# Shaping a nanobody against a mannose-specific PTS EIIAB component

Target, from the PTS system mannose-specific EIIAB component of Eubacteriales: MARTIILATHGHLGEAVREACELVMGKQEDVDVMSIVAGVGADDIYHFFCDKIREAMEKSNALPLVLVDILGGSAYGQAVRMLKDYDISVITGLNLPMLIEVLMMRGELSYSELSDLACEVGKTGVTRMDRALLAAE

Starting nanobody (VHH): QVQLQESGGGLVQAGGSLRLSCAASAAVSTLFSVGWYRQAPGKERAAAAAAYINGYTVAADSVKGRFTISRDNAKNTVYLQMNSLKPEDTAVYYCAALDMRSELKLYWGQGTQVTVSS

Modelled complex:
Amino acid sequence: MARTIILATHGHLGEAVREACELVMGKQEDVDVMSIVAGVGADDIYHFFCDKIREAMEKSNALPLVLVDILGGSAYGQAVRMLKDYDISVITGLNLPMLIEVLMMRGELSYSELSDLACEVGKTGVTRMDRALLAAE
Amino acid sequence: QVQLQESGGGLVQAGGSLRLSCAASAAVSTLFSVGWYRQAPGKERAAAAAAYINGYTVAADSVKGRFTISRDNAKNTVYLQMNSLKPEDTAVYYCAALDMRSELKLYWGQGTQVTVSS
């Protein structure tokens, strides 16, 4: 049983990132997604986290890792509410390198190290290239 | 297209050491990640260690402190130093690389056998 990864984002960003990972890695189980679209309120997001964290603990006896789109957004806020009951990690700035590497490593790293990996790889996957930088090479 | 070729496997007694090499056809300094994965008989392939383009490295809990991954950019080679080997380390070891430059793709080597006798 693999540790569950929970994605929660504005719009369908989480679904799209999961789909992109699956192009590289094949179908991925135990990746739950909340898409915050029109009509989704704070209570809906909160109950989603309650349900999915409970389900993950029952399935694998392991805390799920929570990846959200943006610091301070609705998904972030409701995920942080869960900290009173579960010592989860909530990682912001979901991107494709982050999810790929989390999925590759989730079976072999401790929760703390997987959380650190998500942060480090998410940042590493964002770089800058322009004419001046290319020319200096 | 990144081609990966592992070498350095073999038979070793428990407590011994081996160094695996993974030669890459592309500059390893430009690969987003390179890692070592292993598959024991009857088990799924599992990550052993990985190195990222920014220098960050990780190792699986089961090998932490015993296995060290490193790069030699001049030789386009990634190494796995395996110390204090145990019979449970017996597996086929695969090199894998994630290249994001022209096409998002995960590349795998053909594998090298490591056998640790008690």
């Amino acid at each position: 049983m693999a540790r569950t990864i929970i994605l929660a984002t504005h719009g369908h960003l989480g679904e799209a990132v999961r789909e992109a990972c699956e192009l590289v890695m094949g179908k991925q189980e135990d990746v739950d997604v909340m898409s915050i679209v029109a009509g989704v309120g704070a209570d809906d997001i909160y109950h989603f986290f309650c349900d999915k964290i409970r389900e993950a603990m029952e399935k694998s006896n392991a805390l799920p890792l929570v990846l959200v789109d943006i610091l301070g957004g609705s998904a972030y806020g409701q995920a942080v509410r869960m900290l009173k009951d579960y010592d989860i990690s909530v990682i912001t700035g979901l991107n494709l390198p982050m999810l790929i590497e989390v999925l590759m490593m989730r079976g072999e790293l401790s929760y703390s190290e997987l959380s650190d990996l998500a942060c480090e790889v998410g940042k590493t996957g964002v770089t800058r290239m322009d004419r001046a930088l290319l020319a200096a090479e | 297209q990144v081609q990966l070729q592992e070498s350095g496997g073999g038979l070793v007694q428990a407590g011994g050491s081996l160094r695996l090499s993974c030669a890459a056809s592309a500059a390893v300094s430009t690969l987003f990640s390179v890692g070592w994965y292993r598959q024991a008989p009857g088990k799924e392939r599992a990550a052993a260690a990985a190195a990222y383009i920014n220098g960050y490295t990780v190792a699986a809990d089961s090998v932490k402190g015993r296995f060290t991954i490193s790069r030699d950019n001049a030789k386009n080679t990634v190494y796995l130093q395996m110390n204090s080997l145990k019979p449970e380390d017996t597996a086929v070891y695969y090199c894998a690389a994630l290249d994001m430059r022209s096409e998002l793709k995960l590349y795998w080597g053909q594998g090298t056998q490591v056998t640790v006798s008690s």

The site is mostly helical, mixing nonpolar target residues such as P97, M104, M105, L117 and V121 with glutamates such as E101, E113 and E120. The binder reaches it with all three CDR loops, while its framework also meets the target loop from E108 to S110.

All structures and binding effects described here are computed predictions rather than measurements. Each variant is compared with the template, the best design so far, which is initially the starting nanobody. Substitutions are always in the binder.

## V58K

Problem: What does a positive charge at CDR2 position 58 do?

Solution: V58K is predicted to bind about as well as the template and is not kept. Valine only grazes target M105, L109 and L117. Lysine rests against them and forms a salt bridge with target E113, but the cost of partly burying its charge may cancel the gain.

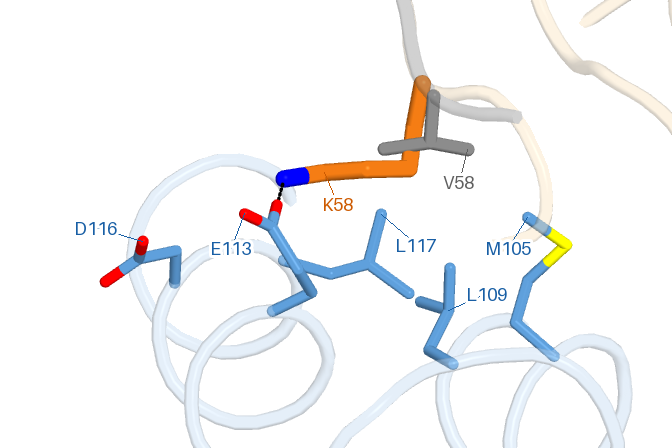
V58K near target M105, L109, E113 and L117, with the old side chain gray, the new one orange and target residues blue. In every panel, a dashed line is a polar contact in that particular model; the text goes by what most predictions agree on, which may be fewer bonds.

## F32P

Problem: How does proline fare in place of the CDR1 phenylalanine?

Solution: F32P is predicted to bind far worse. F32 lies against target P97, E101, V121, T124 and G125, whereas the variant cannot be placed reliably. Losing the ring is a likely cause, and proline may also distort the loop.

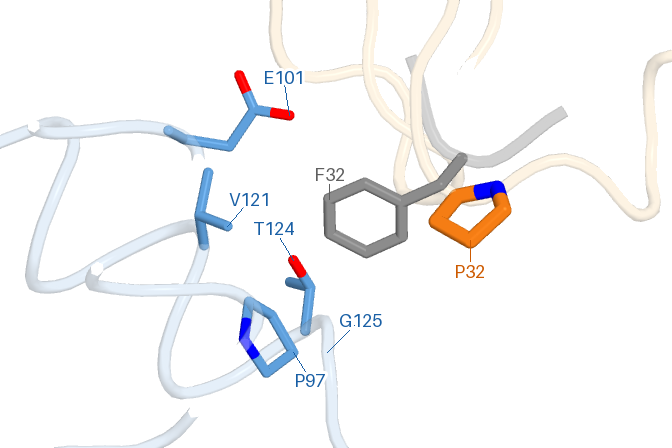
F32P with target P97, E101, V121, T124 and G125.

## Y56L

Problem: Does CDR2 position 56 favor tyrosine or leucine?

Solution: Predicted binding is essentially unchanged by Y56L, so tyrosine stays. The ring leans on target L117 and E120, which leucine only brushes. This packing apparently contributes little.

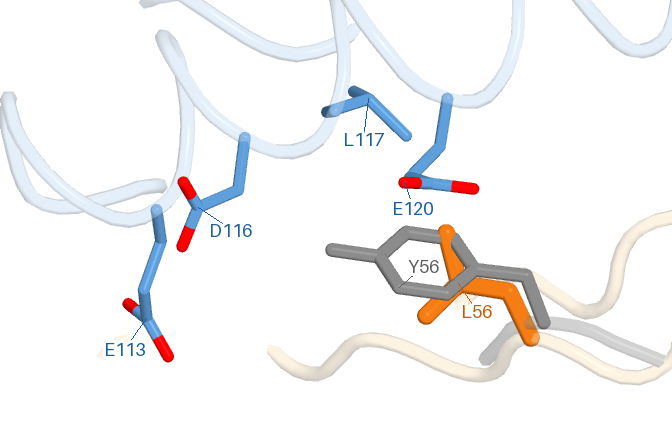
Y56L with target E113, D116, L117 and E120.

## I53M and N54L

Problem: What follows from placing methionine and leucine side by side in CDR2?

Solution: Together, I53M and N54L give far worse predicted binding. I53 scarcely reaches target T124, while N54 sits against it and forms a hydrogen bond. The variant has no dependable pose. Leucine may suit this polar spot poorly, but the pair does not isolate either substitution.

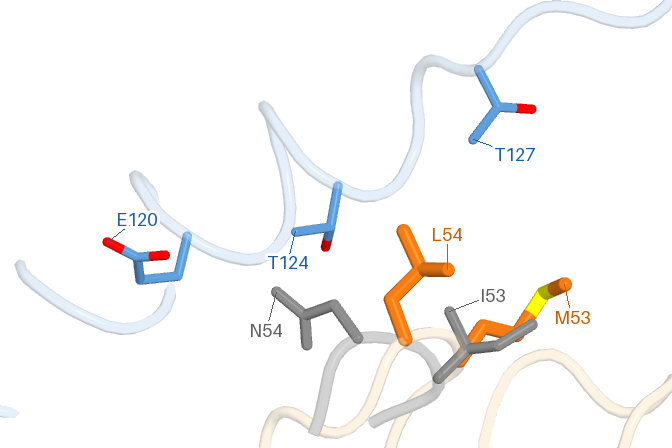
I53M and N54L with target E120, T124 and T127.

## F32E

Problem: What happens with an acidic side chain at position 32?

Solution: The F32E variant is expected to bind far worse, and its placement is uncertain. Glutamate gives up the ring's contact with target P97 and V121, and it would plausibly be repelled by target E101.

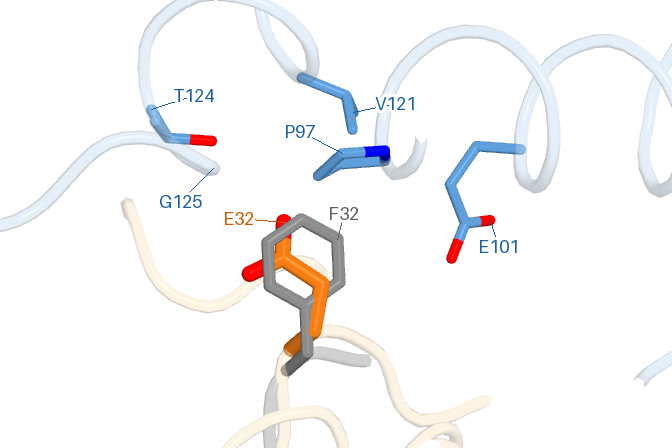
F32E among target P97, E101, V121, T124 and G125.

## N54Q

Problem: How does lengthening the amide at position 54 affect the design?

Solution: N54Q is predicted to bind far worse. Asparagine hydrogen-bonds to target T124, but no trustworthy pose emerges with glutamine. Because the amide is preserved, the extra length is the likely difficulty.

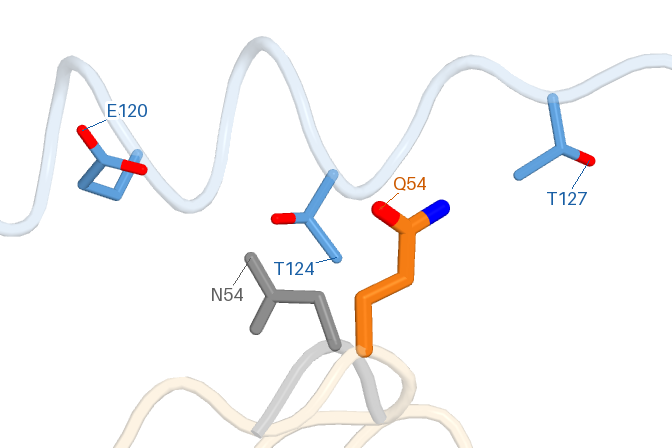
N54Q beside target E120, T124 and T127.

## F32R

Problem: With target E101 nearby, how does arginine fare at position 32?

Solution: Predicted binding is far worse with F32R. A salt bridge is conceivable, but the variant yields no reliable pose to support one. A flexible, charged chain seems a poor replacement for a flat ring against target P97, V121 and G125.

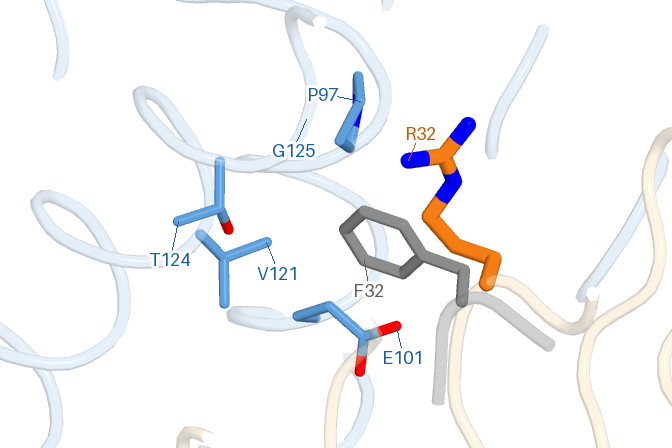
F32R near target P97, E101, V121, T124 and G125.

## S33T

Problem: What does an extra methyl group at CDR1 position 33 change?

Solution: S33T leaves predicted binding about level and is not adopted. Threonine keeps serine's hydrogen bond to target E101 and adds packing against that residue, with no evident benefit.

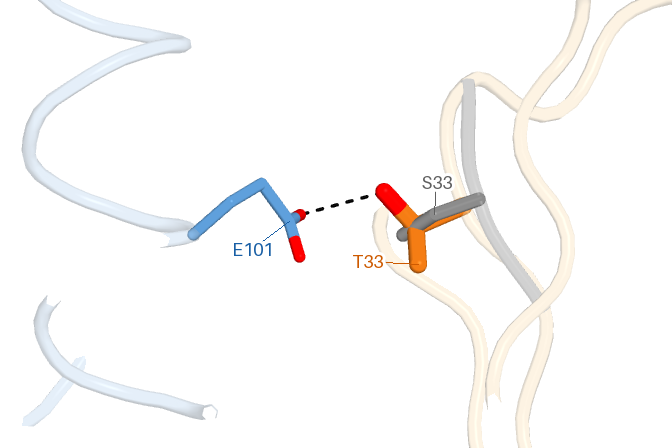
S33T beside target E101.

## S33H

Problem: What about the larger histidine at the same position?

Solution: S33H is predicted to bind much like the template, so serine remains. Histidine hydrogen-bonds to target E101 and lies against both it and target M104, while binder Y37 loses its M104 contact. The hydrogen bond shared by serine, threonine and histidine may explain their similar showing.

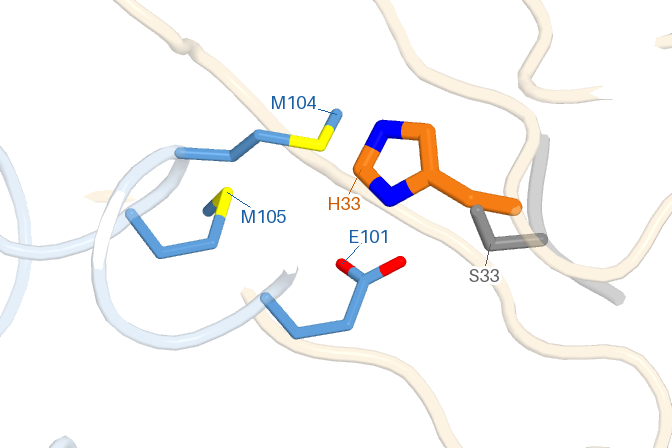
S33H with target E101, M104 and M105.

## S102R

Problem: What does arginine do at CDR3 position 102?

Solution: S102R is predicted to bind better and becomes the template. Neither serine nor arginine here holds a lasting target contact, but neighboring binder R101 gains a salt bridge with target E137. The effect may be indirect, through loop shape or added positive charge near an acidic target.

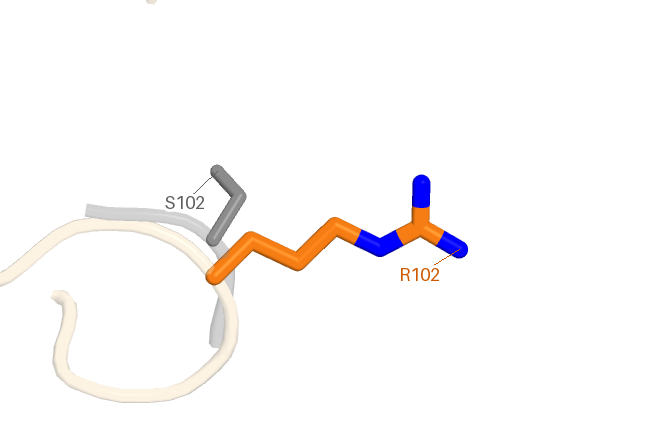
S102R, with no target residue close enough to be drawn.

## L104Y

Problem: How does an aromatic ring compare with leucine at CDR3 position 104?

Solution: With L104Y, the design is predicted to bind worse. In this template, leucine contacts target V24 and L96, and tyrosine also reaches I100. Elsewhere, binder A47 loses contact with target E108, and binder N54 loses a hydrogen bond that the template makes to target E120. The bulkier ring may shift the whole nanobody.

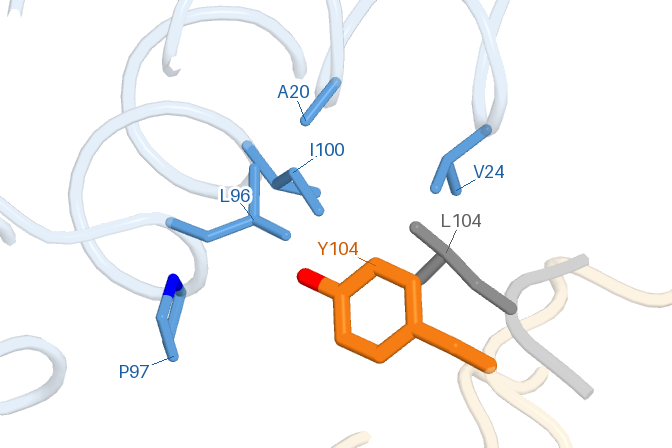
L104Y with target V24, L96 and I100.

## V28I and N54S

Problem: What comes of pairing a larger residue in CDR1 with a smaller one in CDR2?

Solution: The variant with V28I and N54S is predicted to bind better, and both join S102R in the template. Position 28 has no stable target contact before or after. S54 still rests against target T124 but lacks asparagine's hydrogen bonds to E120 and T124. The contacts do not explain the gain, and neither substitution can be credited alone.

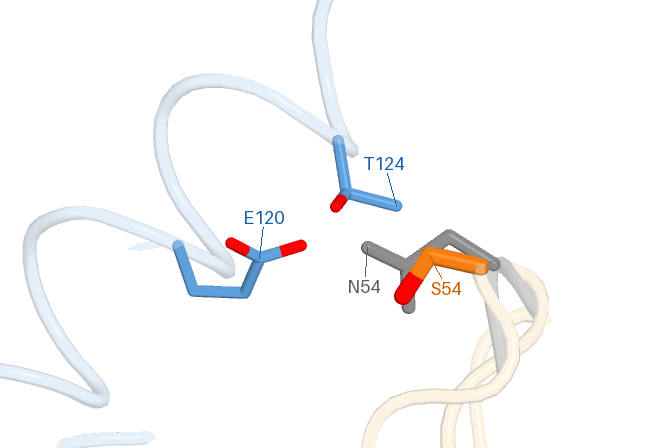
N54S beside target E120 and T124.

## F32I and L98N

Problem: How do isoleucine at position 32 and asparagine at CDR3 position 98 fare together?

Solution: F32I with L98N is expected to bind far worse, and its pose is unresolved. L98 only skims target V24, I100 and E101, whereas F32 makes broad contact. Loss of the ring is the likelier cause, although L98N may contribute.

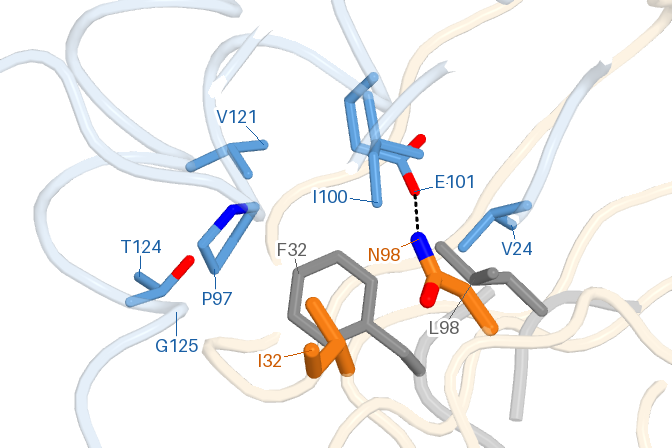
F32I and L98N with target V24, P97, I100, E101 and V121.

## F32L

Problem: Can leucine, which is also nonpolar, stand in for F32?

Solution: F32L is predicted to bind far worse. Leucine retains contact with target P97 but loses E101, V121, T124 and G125. A new contact between binder M100 and target L96 does not compensate. This patch appears to need the ring's breadth as well as its hydrophobicity.

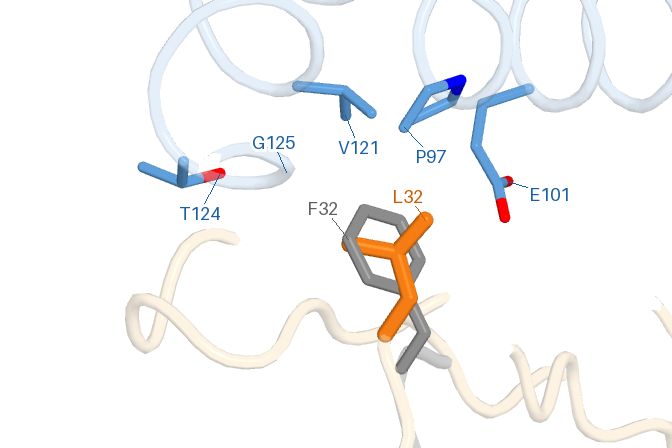
F32L among target P97, E101, V121, T124 and G125.

## A50S

Problem: What does adding a hydroxyl at CDR2 position 50 do?

Solution: Better binding is predicted for A50S, which is carried forward. Alanine hardly reaches target M105, while serine settles against it. No new hydrogen bond to the target appears, so the gain may come from a closer fit.

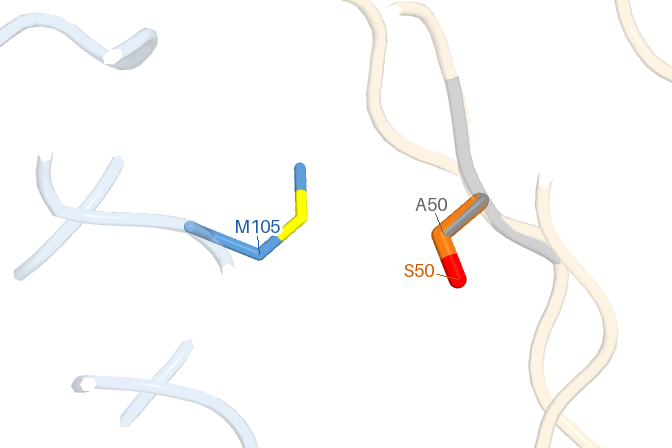
A50S beside target M105.

## Y52T

Problem: How does threonine's hydroxyl compare with tyrosine's at CDR2 position 52?

Solution: Y52T makes predicted binding far worse. Y52 hydrogen-bonds to target E101 and lies against E101, L117 and V121, while the variant cannot be positioned with confidence. Threonine is probably too short for either role.

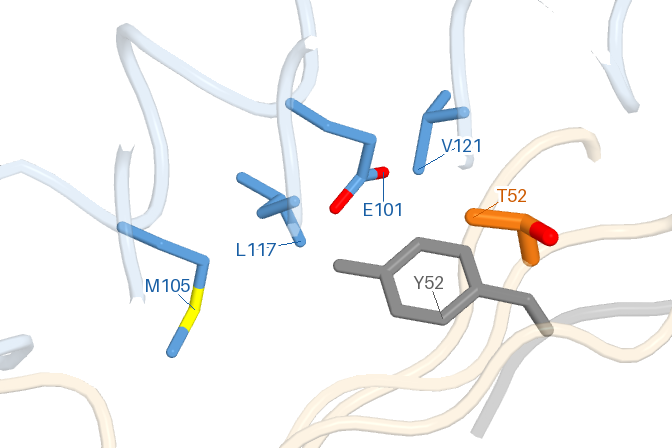
Y52T with target E101, M105, L117 and V121.

## Y52W and L104E

Problem: What results from a larger ring at position 52 and an acid at position 104?

Solution: Y52W with L104E is predicted to bind far worse, with no reliable pose. Tryptophan lacks tyrosine's hydroxyl for target E101, and glutamate would put a charge where leucine meets nonpolar target V24, L96 and I100. Either or both could be responsible.

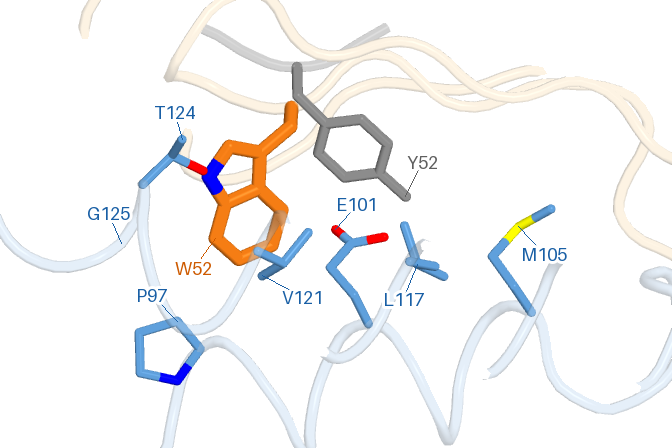
Y52W near target E101, M105, L117 and V121.

## Y52L and L104W

Problem: What if position 52 becomes aliphatic and position 104 aromatic?

Solution: Far worse binding is predicted for Y52L with L104W. L52 contacts target E101, E120 and V121 but loses the E101 hydrogen bond and the L117 contact. W104 meets target V24, L96 and I100, as leucine does. The lost contacts point to position 52, though L104Y suggests that bulk at 104 also carries a cost.

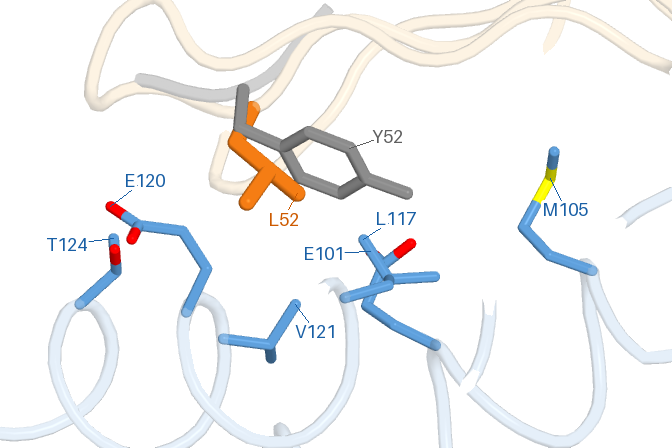
Y52L with target E101, L117, E120 and V121.

## The final design

The best design carries V28I, A50S, N54S and S102R. It is predicted to bind far better than the starting nanobody, with moderate confidence in the modelled interface.

Final sequence: QVQLQESGGGLVQAGGSLRLSCAASAAISTLFSVGWYRQAPGKERAAAASAYISGYTVAADSVKGRFTISRDNAKNTVYLQMNSLKPEDTAVYYCAALDMRRELKLYWGQGTQVTVSS

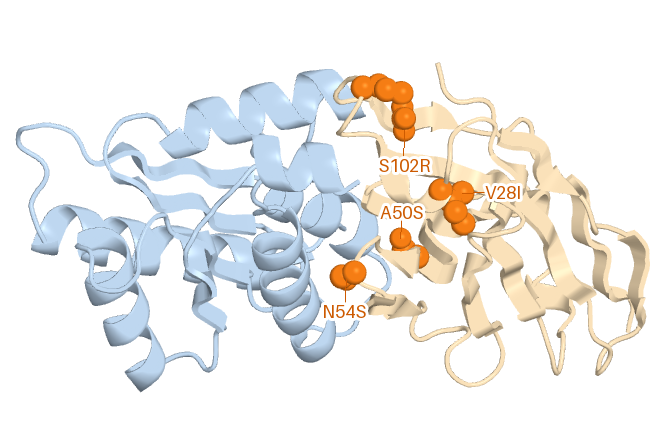
The final complex, with the target pale blue, the binder pale orange and the side chains from V28I, A50S, N54S and S102R as orange spheres.

## What this target wants from a binder

The predictions favor an aromatic core of binder F32 and Y52. Phenylalanine spans the target patch around P97, V121 and G125, while tyrosine combines packing against target L117 and V121 with a hydrogen bond to E101. Binder position 33 also bonds to E101, whether as serine, threonine or histidine.

Around this core, the predictions favor modest side chains: leucine at 104 against target V24, L96 and I100, serine at 50 against target M105, and a short polar residue at 54 beside target T124. Arginine is favored at 102, perhaps because it helps binder R101 pair with target E137. In the framework, binder D61 hydrogen-bonds to the target loop and K64 pairs with target E113, though no variant tests these positions.

The predictions argue against replacing F32 or Y52, lengthening the side chain at 54, or adding bulk at 104. Extra contacts alone, as at positions 33 and 58, do not ensure better predicted binding.